Student: What is the starting design, and how does it sit on its target, a DUF2524 family protein from Bacillaceae?

The target sequence is: MTEHQSLRTFLDRAEQVIAYAKEQNDLYNRQEPQIDDVTYSTAQQQLEEAYIDLQKVSQSSNAQQREEIQRVVSQILDLQNDMIIDE

The starting minibinder, 73 residues long, is: PLTRRQERRLRRLKRRVKRILRKYKGDPDAEDVQFRAFLLYRYLDAAEAAGSPGADAAFDEVEAAIDEIVAAQ

Backbone model:
């Protein structure tokens, strides 16, 4: 059984994941010893999944929709980069 | 746990992936490279967590993928 979601739903979910991952990265960079590696890795995995989902939706999207997707994808990539580079 | 040799190799591979990420940071024409590099880094972390059996094979895969990215320059 396949459920189709609107573009807005995918964008809202990705924005929520970005916000969550930014918070976890900020906590991690402040060297908070109570944040564990599993929680940090889960945020990275959610960003990966959000990227993949948006790329799938992009394949069936028009030019205006792809522009919206691209802005969010760029945020995901920037955050993924920041989480790894540590600078 | 990884052996000392595997740990040194892991650090070297992580440095190579970070170099790719820094080179392509913010480049809208290289988003696929950025995402591939992110996936490679996560794969290295998973190999580290899984430990010695299979780590060398995972490192070989990452190294080959890095070489492909560099060669596409």

Tutor: All the structures and binding effects here are computed predictions, not measurements. The binder lays two helices against a mostly helical site. From the first, Lys18, Leu21 and Arg22 cover target Ile84 and Ile85, and in the following loop Lys25 forms a salt bridge with target Asp82.

On the binder's second helix, Glu31 hydrogen-bonds to target Gln70 and Ser74, and Phe35 nestles among target Glu48, Tyr51, Ile52, Leu77 and Gln80. Binder Phe38, Leu39 and Tyr41 extend the packing, while Arg42 pairs with target Glu48.

Student: What happens in the first trial, with L39G, Y41M and R42L?

Tutor: These substitutions are predicted to destabilize the complex greatly. Beforehand, binder Leu39 rests on target Glu48, Tyr41 rests on target Ile84, and Arg42 bonds to target Glu48 and the backbone of Ser41. Afterwards, the binder cannot be placed reliably. Leucine cannot form a salt bridge and glycine tends to loosen helices, so either may contribute. The start remains the working design.

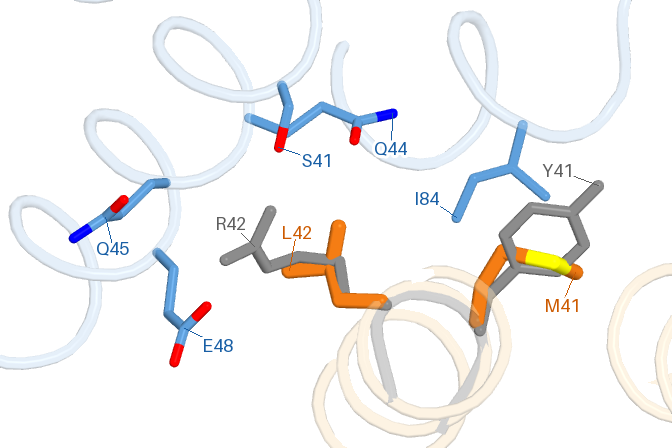
R42L and Y41M are overlaid on the earlier pose near target Gln44, Glu48 and Ile84, with old side chains gray, new ones orange and target residues blue. The close-ups each come from a single predicted structure, whose polar contacts are dashed; the text goes by what most predictions agree on, which may be fewer bonds.

Student: What about F38S alone?

Tutor: That variant is far less likely to bind, by the model. Binder Phe38 spans target Gln44, Gln80 and Ile84, and with serine no dependable arrangement emerges. In this sequence, the ring's packing may be needed to seat the helix.

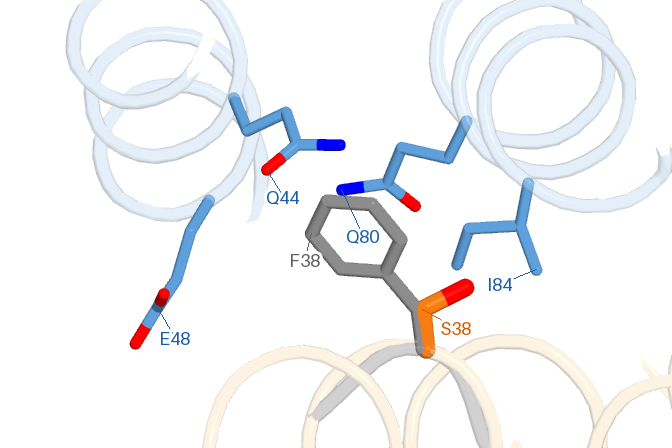
F38S is overlaid on the earlier pose beside target Gln44, Gln80 and Ile84.

Student: And K25R?

Tutor: Predicted binding is essentially unchanged, so the working design keeps lysine. Arginine preserves the salt bridge to target Asp82 but gives up lysine's contact with target Asn81. The shared positive charge probably matters more here than the side chain's shape.

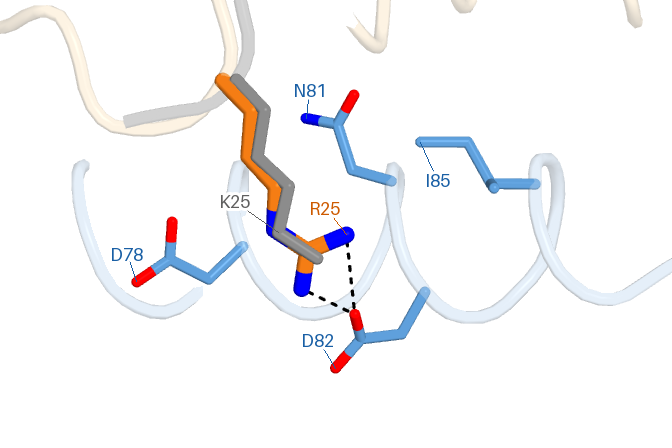
K25R appears beside target Asn81 and Asp82.

Student: How do K18R, F35L and F38G fare together?

Tutor: The result is expected to be a much weaker binder, with no trustworthy placement. Binder Lys18 originally touches target Ile84, and arginine is a conservative replacement. The likelier trouble is removing both central rings, which cover the target from Tyr51 across to Ile84, though this trial cannot separate the effects.

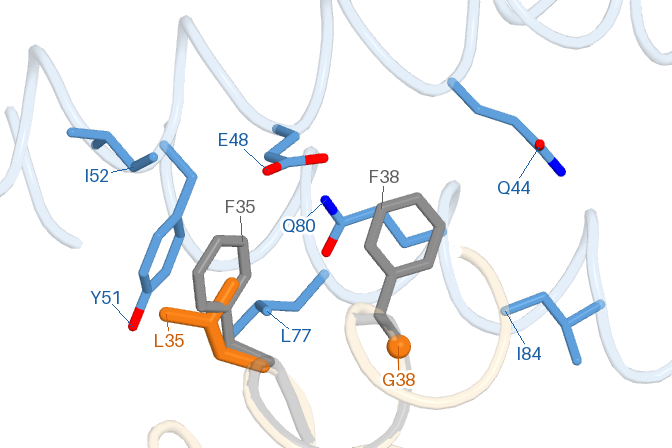
F35L and F38G are superimposed on the earlier pose near target Tyr51, Leu77, Gln80 and Ile84.

Student: What comes of R9E, E31Q and D32E?

Tutor: They are predicted to stabilize the complex, and all enter the working design. Binder Gln31 keeps glutamate's hydrogen bonds to target Gln70 and Ser74 and its packing on Leu77, which binder Gln34 now touches too. Before and after, binder position 9 has no lasting contact and position 32 only grazes target Tyr51. A neutral amide may sit more comfortably than a charge beside leucine, but no single substitution can take the credit.

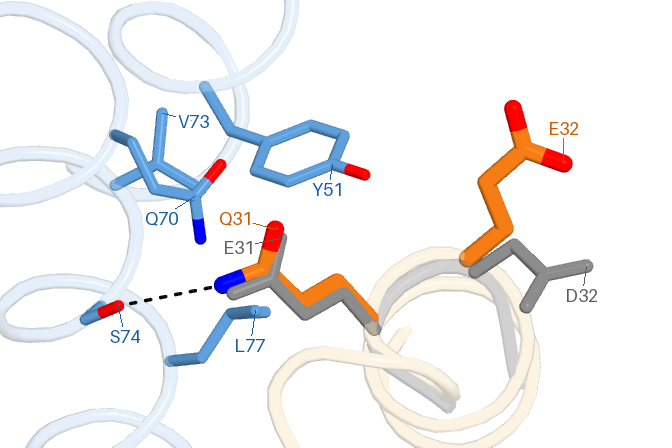
E31Q and D32E are shown with target Tyr51, Gln70, Ser74 and Leu77.

Student: From there, what do F38H, Y41I and R42N do?

Tutor: They make the design less likely to bind, by the model. Binder His38 hydrogen-bonds to target Gln80 and Asn81, but Ile41 lacks the bond tyrosine now makes to target Glu87, and Asn42 offers target Glu48 a hydrogen bond in place of a salt bridge. Binder Lys25 also loses its bridge to target Asp82. The new polar contacts seem not to repay those losses.

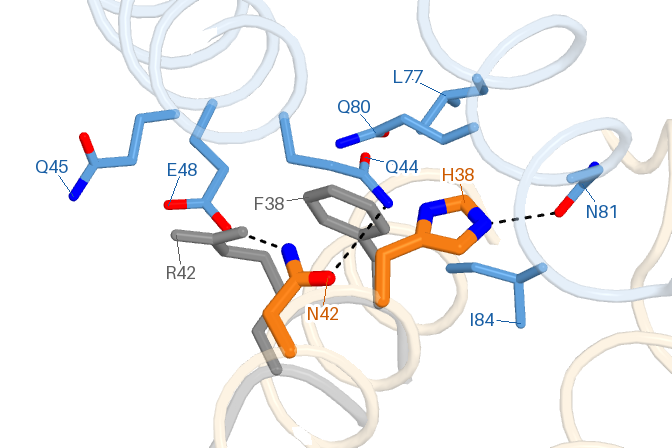
F38H and R42N appear among target Gln44, Glu48, Gln80 and Asn81.

Student: And the trial with K25E, Q34R and R42E?

Tutor: It is predicted to destabilize the complex severely, leaving no reliable pose. Binder Lys25 and Arg42 pair with target Asp82 and Glu48, so glutamates there would presumably be repelled. Replacing binder Gln34 may also disturb its contacts with target Leu77 and Asn81.

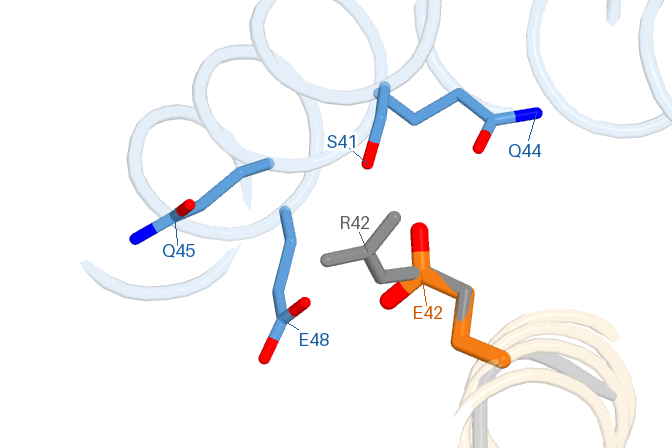
R42E is overlaid on the earlier pose near target Gln44, Gln45 and Glu48.

Student: What does F38S do on the present working design?

Tutor: Here it is expected to give a much stronger binder, and it is carried forward. Binder Ser38 touches only target Gln80, giving up the ring's contacts with Gln44 and Ile84. Meanwhile, binder Arg42 gains a hydrogen bond to target Ser41 and packing against Glu48. Perhaps the small residue lets the arginine, one helical turn away, settle closer.

Yet the same substitution is strongly disfavored in the starting design. Only R9E, E31Q and D32E distinguish the two backgrounds, and the contacts do not explain the reversal. A substitution's effect can depend on the rest of the sequence.

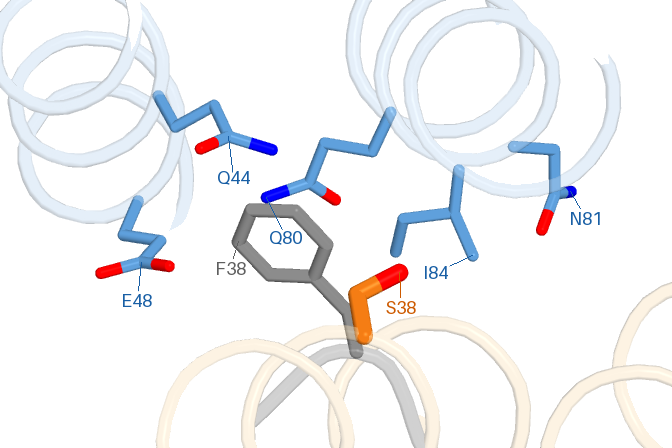
F38S is shown beside target Gln44, Glu48, Gln80 and Ile84.

Student: What about K25R with S38Y?

Tutor: The pair is predicted to destabilize the complex. Binder Arg25 keeps the bridge to target Asp82 and adds contacts with Asp78, while binder Tyr38 hydrogen-bonds to target Glu48 and lies against Gln80 and Ile84. However, binder Arg42 loses its packing on target Gln45 and Glu48. The bulky ring may compete with it for room.

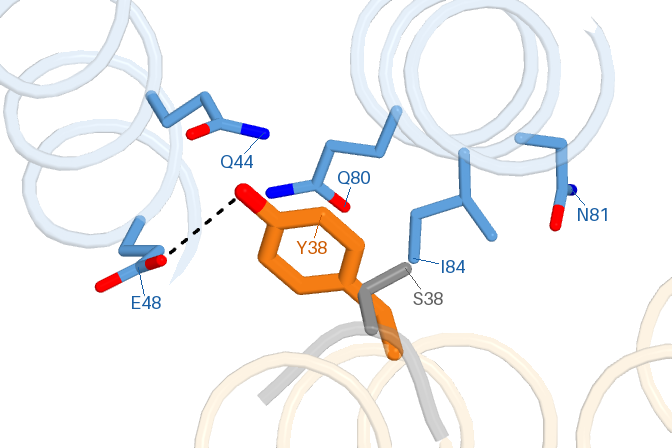
S38Y appears with target Glu48, Gln80 and Ile84.

Student: And K25R and S38Y together with D29G?

Tutor: This too is expected to be a weaker binder than the working design. Binder position 29 makes no persistent contact as either residue, and Arg25 retains the bridge to target Asp82. Tyr38 again reaches target Glu48, while binder Arg42 leaves target Gln45 and binder Gln31 loses its bond to target Gln70. Since K25R alone is neutral in the starting design, tyrosine is the likelier cause.

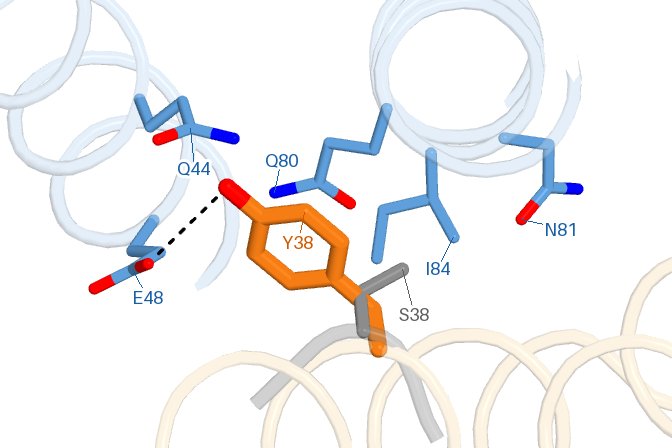
S38Y is drawn among target Gln44, Glu48, Gln80 and Ile84.

Student: How does R42T fare by itself?

Tutor: By the model, the variant is less likely to bind. Binder Thr42 still touches target Gln44 and hydrogen-bonds to Glu48, but the salt bridge goes, along with the contacts to target Ser41 and Gln45. This suggests that arginine's charge, its reach or both are useful.

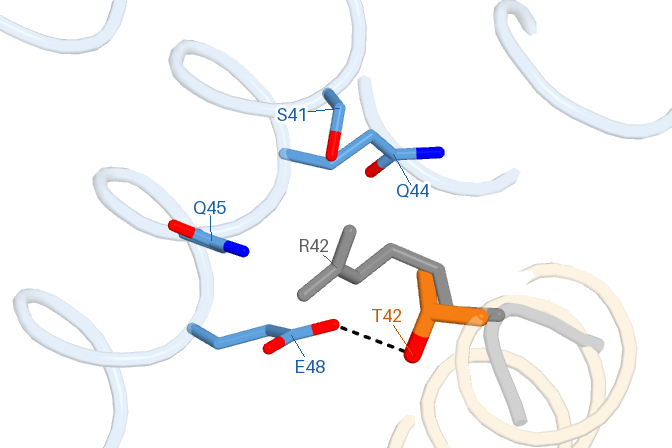
R42T is shown with target Ser41, Gln44, Gln45 and Glu48.

Student: What follows from L21H, Q34Y and F35Y?

Tutor: A far weaker binder is expected, and its position on the target is uncertain. In the working design, Leu21 covers target Ile84 and Ile85, Gln34 bonds to target Asn81, and Phe35 lies against target Tyr51, Ile52 and Leu77. Polar groups at 21 and 35 may be costly to bury against those greasy surfaces, and a ring at 34 may crowd them.

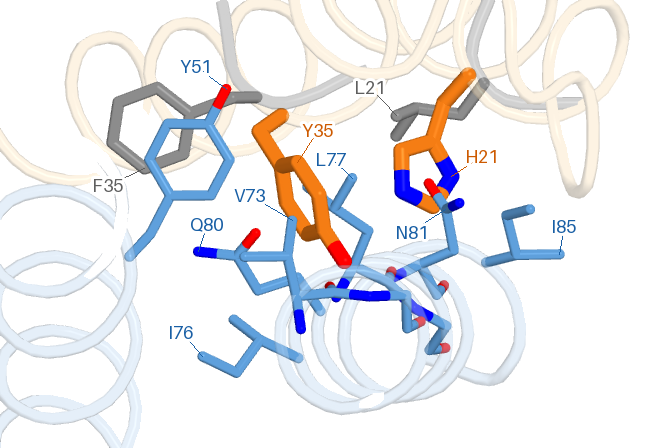
L21H and F35Y are superimposed on the earlier pose near target Tyr51, Leu77, Asn81 and Ile85.

Student: And R42Q?

Tutor: It is predicted to destabilize the complex. Binder Gln42 keeps the packing on target Gln44 and Glu48, but a neutral hydrogen bond replaces the salt bridge, and target Ser41 and Gln45 lose contact. Glutamine is longer than threonine and still falls short, which strengthens the case for charge.

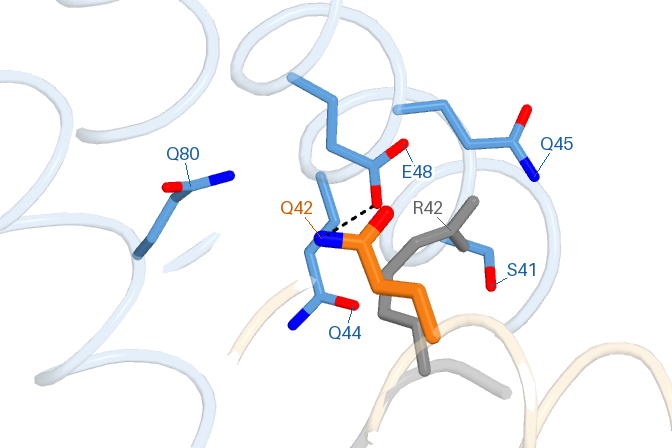
R42Q appears beside target Ser41, Gln44, Gln45 and Glu48.

Student: What about L21H, E32D and S38A?

Tutor: That combination is much less likely to bind, by the model, and yields no convincing pose. Binder Glu32 merely brushes target Tyr51, and Ser38 touches target Gln80. Losing binder Leu21 from the target's isoleucines is a plausible cause, as in the other L21H trial, but neither trial isolates it.

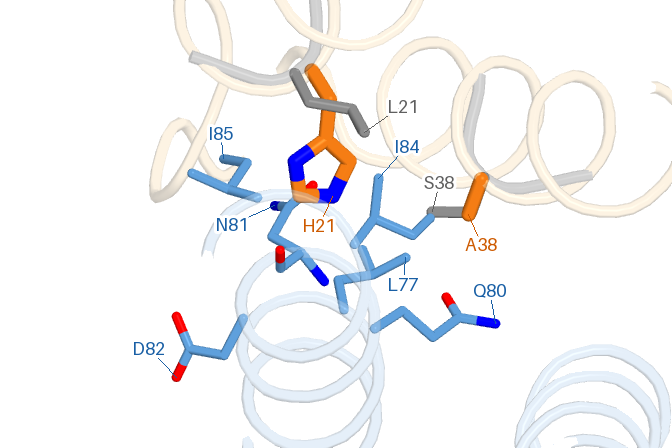
L21H and S38A are overlaid on the earlier pose near target Gln80, Ile84 and Ile85.

Student: What happens with K25R and A30K?

Tutor: They are expected to make a stronger binder, which becomes the working design. Where lysine only bridges to target Asp82, binder Arg25 also rests on target Asp78 and hydrogen-bonds to its backbone. Binder position 30 has no stable contact either way, though added positive charge may suit this acidic target. K25R brings no gain in its earlier trials, so the credit belongs to the pair.

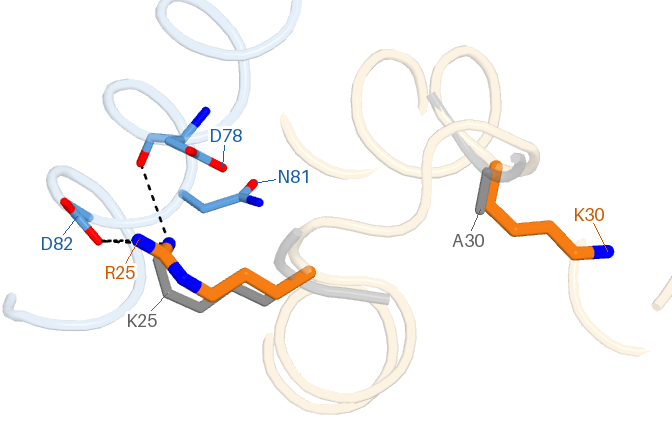
K25R and A30K are shown with target Asp78, Asn81 and Asp82.

Student: And F35H with R42H?

Tutor: Together they are predicted to destabilize the complex. Binder His35 gains a hydrogen bond to target Glu48 but loses touch with Ile52. Binder His42 lies against target Gln44 and Ile84 without arginine's salt bridge, and binder Leu39 leaves target Glu48. Histidine is probably too polar for one site and too seldom charged for the other.

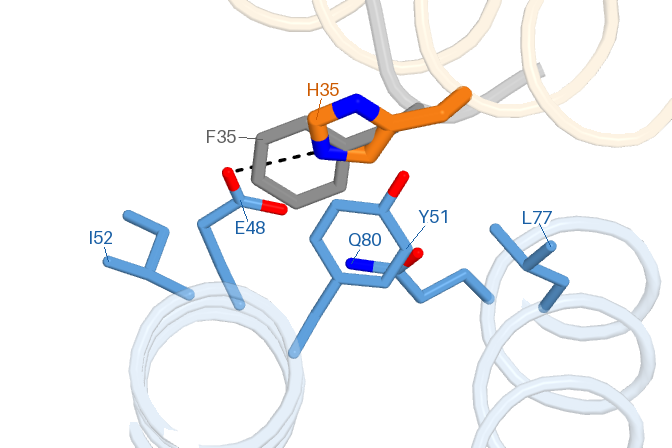
F35H appears among target Glu48, Tyr51, Ile52 and Leu77.

Student: How do R25D, Q31V and Q34R turn out?

Tutor: The variant is far less likely to bind, by the model. Binder Asp25 loses the bridge to target Asp82 and puts a negative charge near Asp78. Binder Val31 still touches target Leu77, but its side chain cannot hydrogen-bond to Gln70 or Ser74. A new salt bridge from binder Arg34 to target Asp78, replacing glutamine's bond to Asn81, apparently cannot compensate.

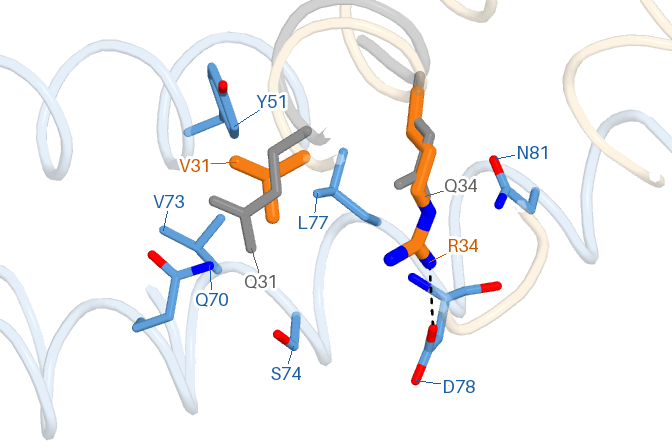
Q31V and Q34R are drawn with target Gln70, Ser74, Leu77 and Asp78.

Student: What about Q31Y and D45K?

Tutor: These are expected to give a much weaker binder, with no credible placement. Binder Gln31 fits against target Gln70, Ser74 and Leu77, where tyrosine may be too large to make the same hydrogen bonds. Binder Asp45 has no regular contact, although an indirect effect of reversing its charge is possible.

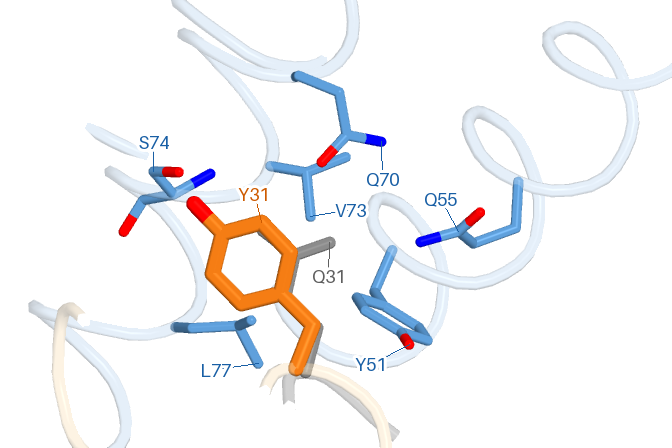
Q31Y is superimposed on the earlier pose near target Gln70, Ser74 and Leu77.

Student: Which design is best overall?

Tutor: The one carrying R9E, K25R, A30K, E31Q, D32E and F38S. It is expected to be a much stronger binder than the start, and its interface is predicted with confidence.

Its sequence is: PLTRRQERELRRLKRRVKRILRKYRGDPDKQEVQFRASLLYRYLDAAEAAGSPGADAAFDEVEAAIDEIVAAQ

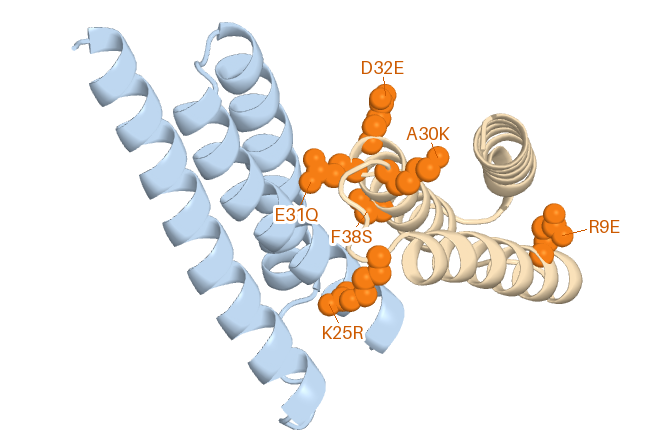
The whole final complex shows the target in pale blue and the binder in pale orange, with side chains that differ from the start as orange spheres.

Student: So what does this target want from a binder?

Tutor: The predictions favor hydrophobic packing flanked by positive charges. On the binder, that means Phe35 against target Tyr51, Ile52 and Leu77, and Leu21 against target Ile84 and Ile85, supported by Tyr41. Position 42 favors arginine facing target Glu48, a preference backed by single substitutions, and position 25 favors lysine or arginine facing target Asp82. Binder glutamines at 31 and 34 supply hydrogen bonds to target Gln70, Ser74 and Asn81. At binder position 38, serine is preferred to a ring, but only in the designs carrying R9E, E31Q and D32E.

The predictions disfavor shorter, neutral residues at binder position 42. Less certainly, because the substitutions come in groups, they also disfavor acids at 25 or 42, more polar residues at 21 or 35, and valine or tyrosine at 31.